# Minibinder variants against a phenylacetic acid degradation-related protein

This site on a phenylacetic acid degradation-related protein poses a mixed chemical problem. Its strands carry aliphatic and aromatic side chains among polar ones, and the adjoining loops are polar and often basic. A helical minibinder must cover the nonpolar surface without leaving buried polar groups short of partners. All structures and binding effects here are computed predictions, not measurements.

Target sequence: MEHISSFLDADPFSQELGIKLESVSKNTATLSLVISEKHLNTHGTVHGGVIYTLADAAFAVASNADGTPSVAINTSITYMKAVKSGKLIAKAHEFSKNHTLGSYIVEIHDHEGEKIAVFQGLSYRKRR

Starting binder, 67 residues: SRANRLLDWLAEFMGPEDREFLRLMRRRVATSDPEEKRRILRAADRLADGDPGPSRQLGAILDRLSQ

Backbone model:
Amino acid sequence: MEHISSFLDADPFSQELGIKLESVSKNTATLSLVISEKHLNTHGTVHGGVIYTLADAAFAVASNADGTPSVAINTSITYMKAVKSGKLIAKAHEFSKNHTLGSYIVEIHDHEGEKIAVFQGLSYRKRR
Amino acid sequence: SRANRLLDWLAEFMGPEDREFLRLMRRRVATSDPEEKRRILRAADRLADGDPGPSRQLGAILDRLSQ
Repeated sequence: MEHISSFLDADPFSQELGIKLESVSKNTATLSLVISEKHLNTHGTVHGGVIYTLADAAFAVASNADGTPSVAINTSITYMKAVKSGKLIAKAHEFSKNHTLGSYIVEIHDHEGEKIAVFQGLSYRKRR
Repeated sequence: SRANRLLDWLAEFMGPEDREFLRLMRRRVATSDPEEKRRILRAADRLADGDPGPSRQLGAILDRLSQ
């Protein structure tokens, strides 16, 4: 938490959306976001870009948690259910890794455990 | 090509240690021979030292971008 917590705090975009770090380990991260009116599109559901940003932040935290700097190469998201209120929880975990590349999965649920989206990220890991 | 643009972007971030990996990926993008693509991926796996899965994911992305 200590060595990675400043990583998220230094991101003004995540801060402005209200994205919070809940926990982090060597290869996992859990982030959350409390839904408010500013997150909603004209149909009254959370904008897909907000869900993406939460997932991407979780991926970034998890992929940098072991101290190896990394950058995203490719990401994809599948939206599974619209959400209007409450809280979003993003849980990232390492799927597989080698010296150069890491692959991560992020699952997004609401506060009741409903599956909202699934995200996959591939990162390049800069070796020391 | 779009595949080469991705590789150009990665080159901006990469250190000298990863130059051979990048060269292999560029060679892979340049060939249409499936056997040569597989040989290149195996060489890249040896350099990457670890799970071959992420290198295969990158290869698939590059193939999609080359269409």

Each mutant is built on, and compared with, the parent, meaning the best design so far. Replacements are always in the binder.

## 1. F13Q

F13 lies in helix 1, with unknown contacts because the starting binder cannot be placed reliably on the target. The replacement gives a predicted gain, and this mutant becomes the parent. Q13 rests against target Y124. Glutamine may suit this spot because it offers methylene groups to the ring while ending in a polar amide.

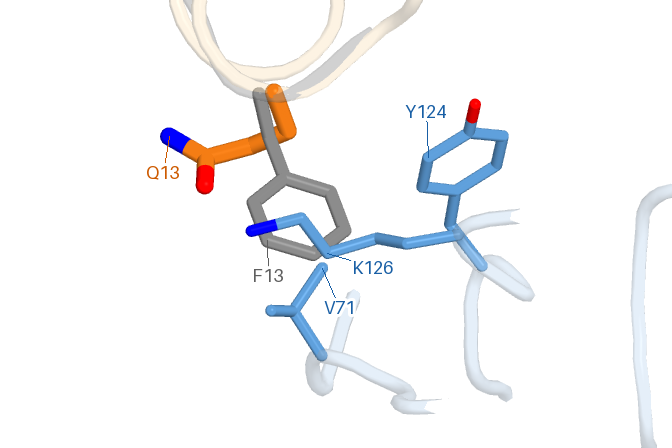
F13Q beside target V71, Y124 and K126, with the old side chain gray, the new one orange and target residues blue. Throughout, dashed lines are the polar contacts of just the one model drawn; the description keeps to bonds found in a majority of the models.

## 2. A48L + L58N

Loop residue A48 touches target N98, while L58 in helix 4 meets target L101 and L122. The modelled interface deteriorates sharply, and the parent stays. No dependable binding mode remains. Asparagine may be too polar for the two leucines, or L48 may crowd the target loop.

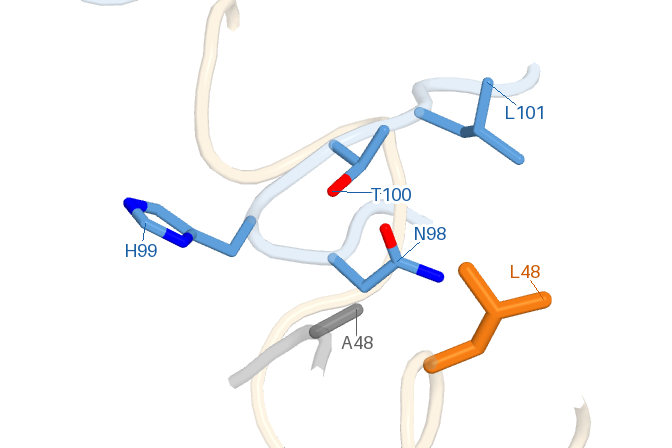
A48L superimposed on the parent's pose, with target N98, H99, T100 and L101.

## 3. M14Y + F21K

M14, in a loop, lies against target Y124, and F21 in helix 2 against target T100. The pair is expected to reduce affinity greatly and is dropped. The binder's position becomes uncertain, perhaps because lysine brings charge into a packing contact or tyrosine fits less readily than flexible methionine.

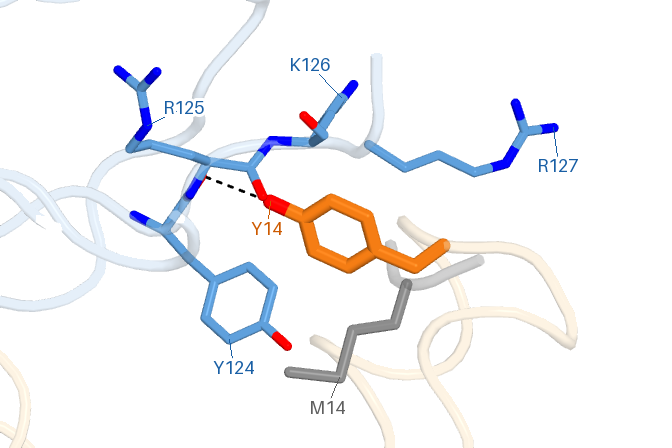
M14Y near target Y124, R125, K126 and R127.

## 4. D49P + S55N

Loop residue D49 only grazes target N98 and H99, and S55 in helix 4 hydrogen-bonds to target N98. The result is a large predicted gain, and both replacements carry forward. P49 sits against target H99 and forms a main-chain hydrogen bond with it, while N55 keeps the bond to N98. Proline plausibly holds the loop in a shape suited to backbone pairing, though neither replacement is tested alone.

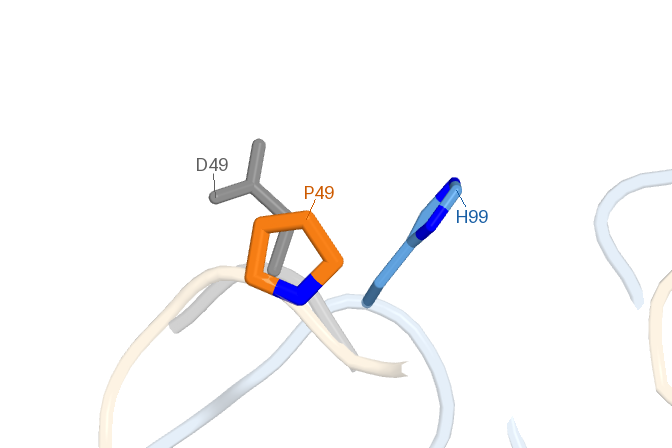
D49P next to target H99.

## 5. S32T

S32 occupies a loop and makes no lasting contact with the target. Predicted binding is essentially unchanged, so serine stays. T32 finds no partner either, and the loss of a contact between binder P54 and target K97 appears to matter little.

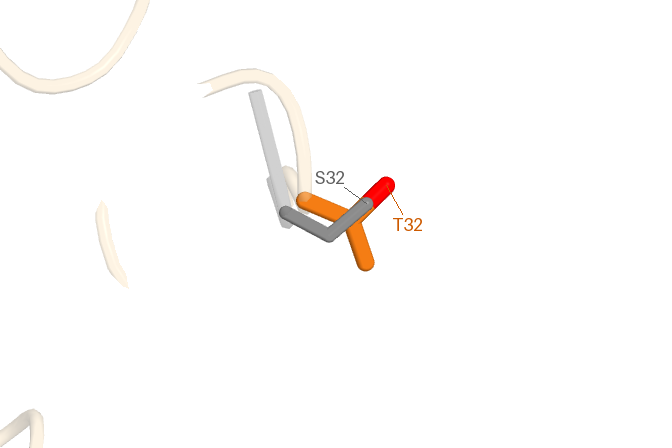
S32T, with no target residue near enough to draw.

## 6. A48N + P49G

In the parent's loop, A48 touches target N98 and P49 pairs with the backbone of target H99. Expected affinity holds about level, and the parent is retained. G49 barely reaches the target, but N48 hydrogen-bonds to target N98 and T100 and takes over the backbone bond with H99. Binder Q13 also gains a hydrogen bond to target K126. These additions may offset the loss of proline.

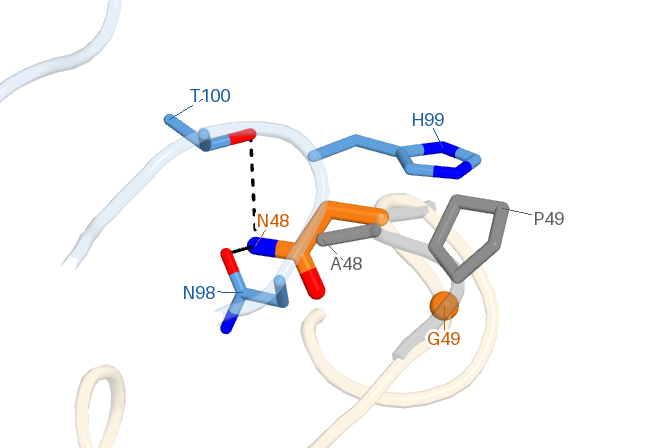
A48N + P49G with target N98, H99 and T100.

## 7. E12Q

E12, in helix 1, has no persistent target partner. Removing its charge brings no appreciable predicted change, and the replacement is not kept. Q12 also stays out of the interface, which probably explains the indifference.

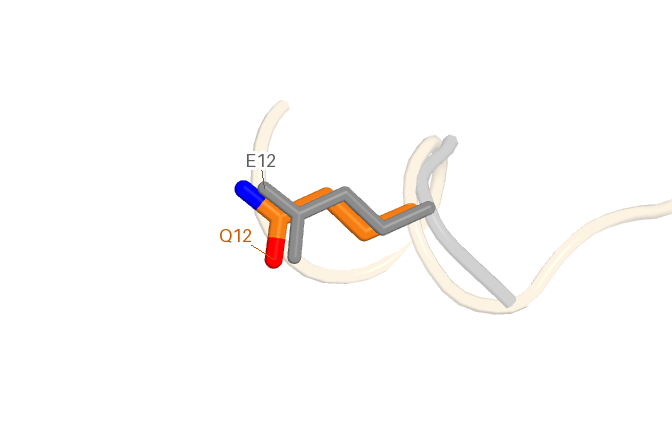
E12Q, with no target residue within drawing range.

## 8. W9K + Q57V

W9 in helix 1 covers target V71, A72 and I73. Q57 in helix 4 hydrogen-bonds to target S103 and leans on L122. This mutant is predicted to destabilize the complex severely and is set aside. It has no well-defined pose. Lysine is a poor match for a nonpolar patch and valine cannot make the side-chain hydrogen bond, so either could be responsible.

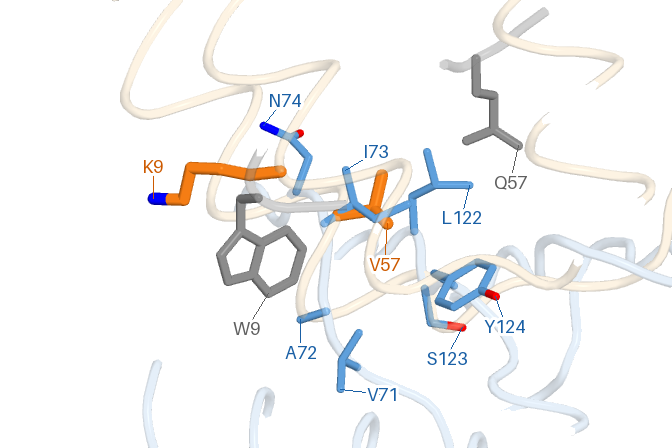
W9K + Q57V overlaid on the parent's pose, with target residues including V71, A72, I73 and L122.

## 9. A48T + Q57W

Loop residue A48 contacts target N98, and Q57 reaches from helix 4 to target S103 and L122. A large predicted loss leaves the parent in place. The mutant cannot be positioned with confidence. Tryptophan may be too bulky to stand in for glutamine, although branched T48 could contribute.

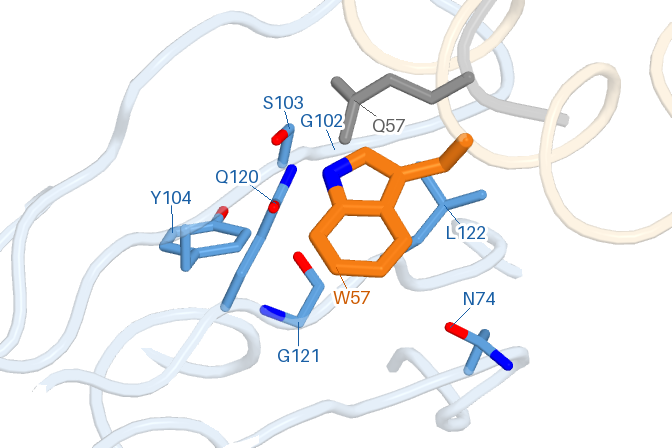
Q57W superimposed on the parent's pose, near target N74, S103, Q120 and L122.

## 10. E17Y + N55Y

E17, in a loop, forms a salt bridge with target R127, and N55 in helix 4 hydrogen-bonds to target N98. The two tyrosines are expected to reduce affinity steeply, and neither is kept. No reliable arrangement emerges. Loss of the charge pair and crowding at position 55 are both plausible causes.

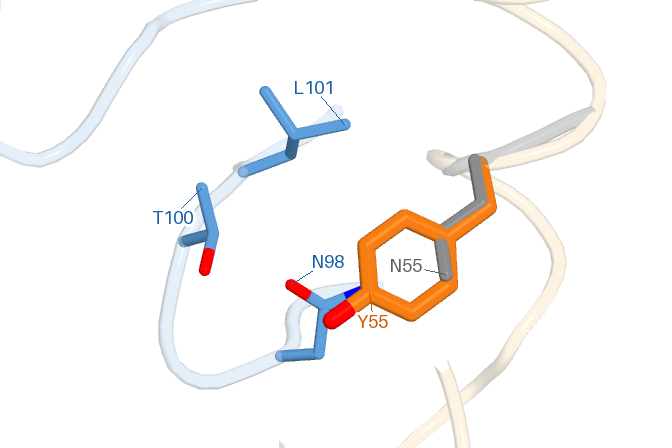
N55Y beside target N98, T100 and L101.

## 11. P49S + G50E

P49 lies against target H99 and bonds to its backbone, while its loop neighbour G50 skims target K97 and N98. The modelled interface deteriorates markedly, so the parent stands. S49 and E50 make only glancing contact, the bond to H99 disappears, and binder D51 loses its backbone bond with target K97. Exchanging both proline and glycine probably changes the loop shape that aligns the two main chains.

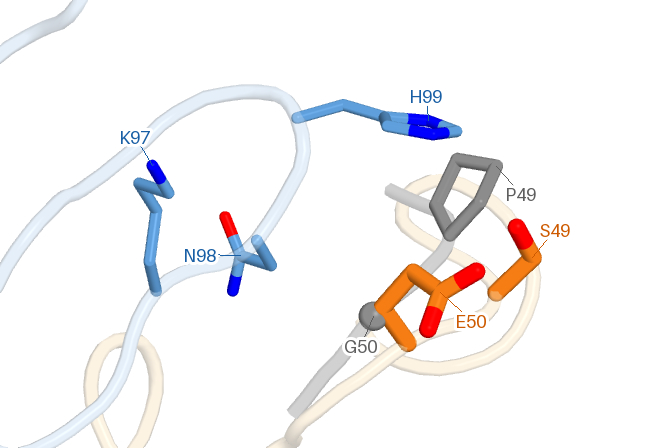
P49S + G50E alongside target K97, N98 and H99.

## 12. Q57I

Q57, the helix 4 partner of target S103 and L122, now changes alone. The predicted loss is large, and glutamine stays. No trustworthy pose is found. Isoleucine, like valine and tryptophan, lacks the flexible, amide-tipped side chain, suggesting that nonpolar contact cannot substitute for the hydrogen bond to S103.

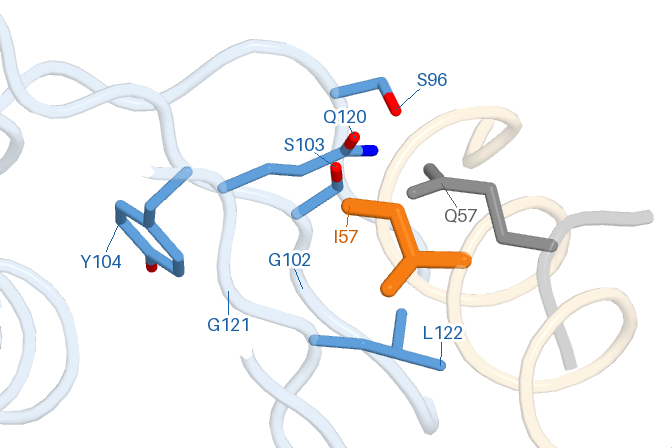
Q57I overlaid on the parent's pose, near target S96, S103, Q120 and L122.

## 13. W9Y + L47V

W9 in helix 1 lies across target V71, A72 and I73, whereas L47 in helix 3 has no stable target contact. Together the replacements are predicted to stabilize the complex, and this mutant becomes the parent. Y9 only brushes target V71 and A72, and V47 stays off the interface. Binder A48 and P54 also lose their packing against target N98 and K97, respectively. The contacts do not explain the gain.

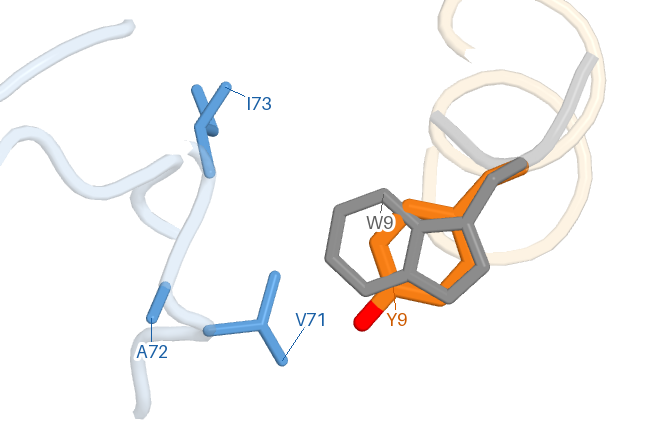
W9Y with target V71, A72 and I73.

## 14. D18M + A48T

Loop residue D18 hydrogen-bonds to target T100 and Y124 and forms a salt bridge with R127. A48, in another loop, lightly touches target N98, H99 and T100. Expected affinity falls sharply, and the parent is unchanged. M18 merely rests against target T100, and T48 against N98. The loss of aspartate's polar network is a likely cause, though T48 may share the blame.

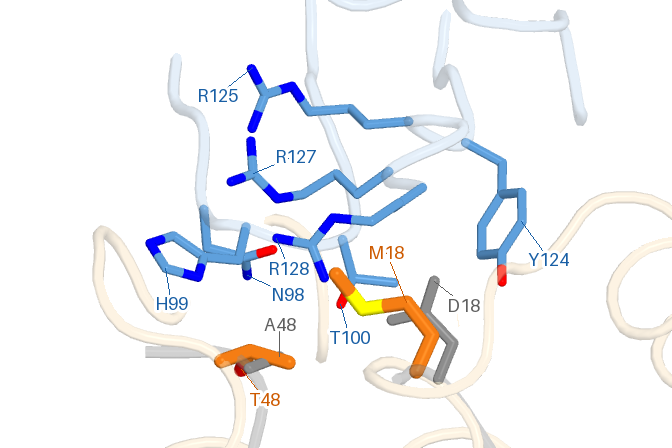
D18M + A48T with target residues including N98, T100, Y124 and R127.

## 15. Q13F + P54F

In the current parent, Q13 in helix 1 touches target V71 and Y124 and hydrogen-bonds to K126. P54 in helix 4 meets target S96 and L101. The pair brings a large predicted loss and is not carried forward.

F13 keeps the packing and makes a backbone hydrogen bond with target Y124, but loses the bond to K126. F54 extends to target K97, N98 and L122, and binder Y9 reaches target I73. Binder D51 gains a bond to the target K97 backbone but gives up its contacts with S96 and N98, and binder D18 loses its packing against target Y124. The rings may gain surface at the expense of neighbouring interactions.

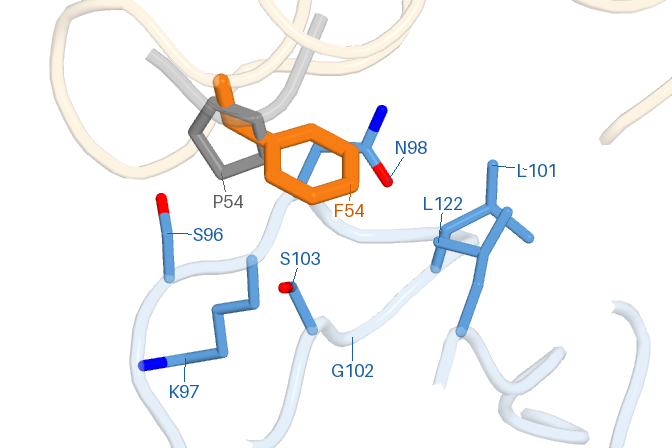
P54F with the parent laid onto the mutant's pose, near target S96, K97, N98, L101 and L122.

## 16. D18M + I61S

D18 links its loop to target T100, Y124 and R127, and I61 in helix 4 sits against target N74. The replacements are predicted to destabilize the complex greatly and are rejected. The binder has no settled placement. Both mutants containing D18M fare badly, which points to a role for the carboxylate, but the smaller S61 may also cost packing.

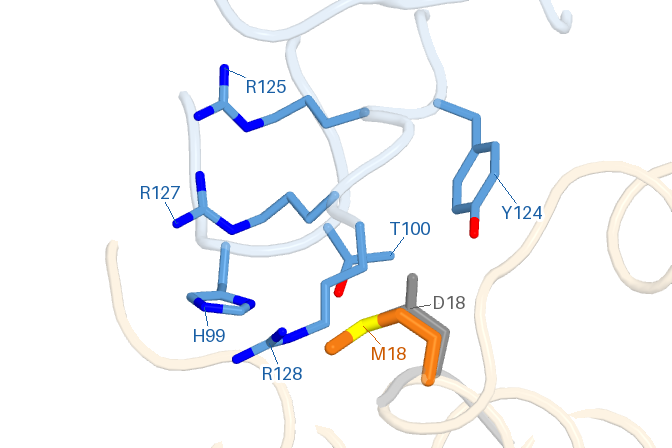
D18M near target T100, Y124, R127 and R128.

## The best design

The best design is mutant 13, which carries W9Y + F13Q + L47V + D49P + S55N and shows a large predicted gain over the start.

Final sequence: SRANRLLDYLAEQMGPEDREFLRLMRRRVATSDPEEKRRILRAADRVAPGDPGPNRQLGAILDRLSQ

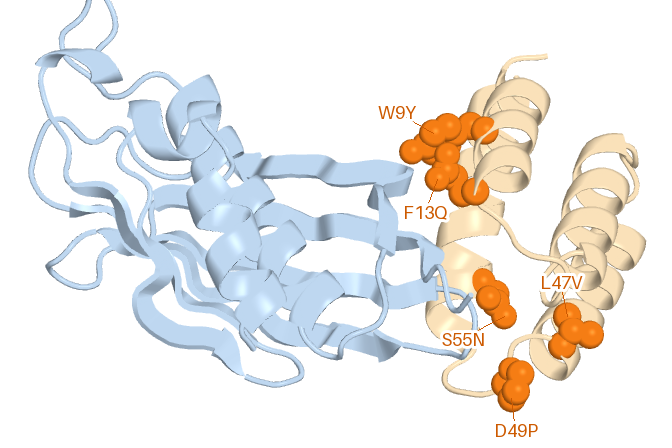
The final complex, with the target pale blue, the binder pale orange and side chains that differ from the start as orange spheres.

## What this target wants

Over the target's strands, the predictions favor mostly nonpolar cover. Binder L6 and L10 meet target I73, and binder L10 and M14 meet target Y124. Binder F21, P54 and L58 gather around target L101, and binder I61 rests against target N74.

Among these contacts, the models favor well-placed polar groups: glutamine at 57 for target S103, glutamine at 13 for target Y124 and K126, and a small hydrogen-bonding residue such as asparagine at 55 for target N98. Acidic residues at 17 and 18 pair with target R127. Only the two glutamines are supported by single replacements.

The predictions also favor a binder loop that pairs its backbone with target K97 and H99. Proline, glycine and aspartate at 49 to 51 achieve this, and A48N + P49G does about as well. W9Y + L47V is favored as a pair, while conservative changes at 12 and 32 make little difference.

The clearest thing to avoid is a hydrophobic residue at 57. With less certainty, because the replacements come in pairs, the predictions also argue against removing the acids at 17 and 18, putting aromatic rings at 14, 54 or 55, exchanging P49 and G50 together, and placing charged or small polar residues at 9, 21, 58 or 61.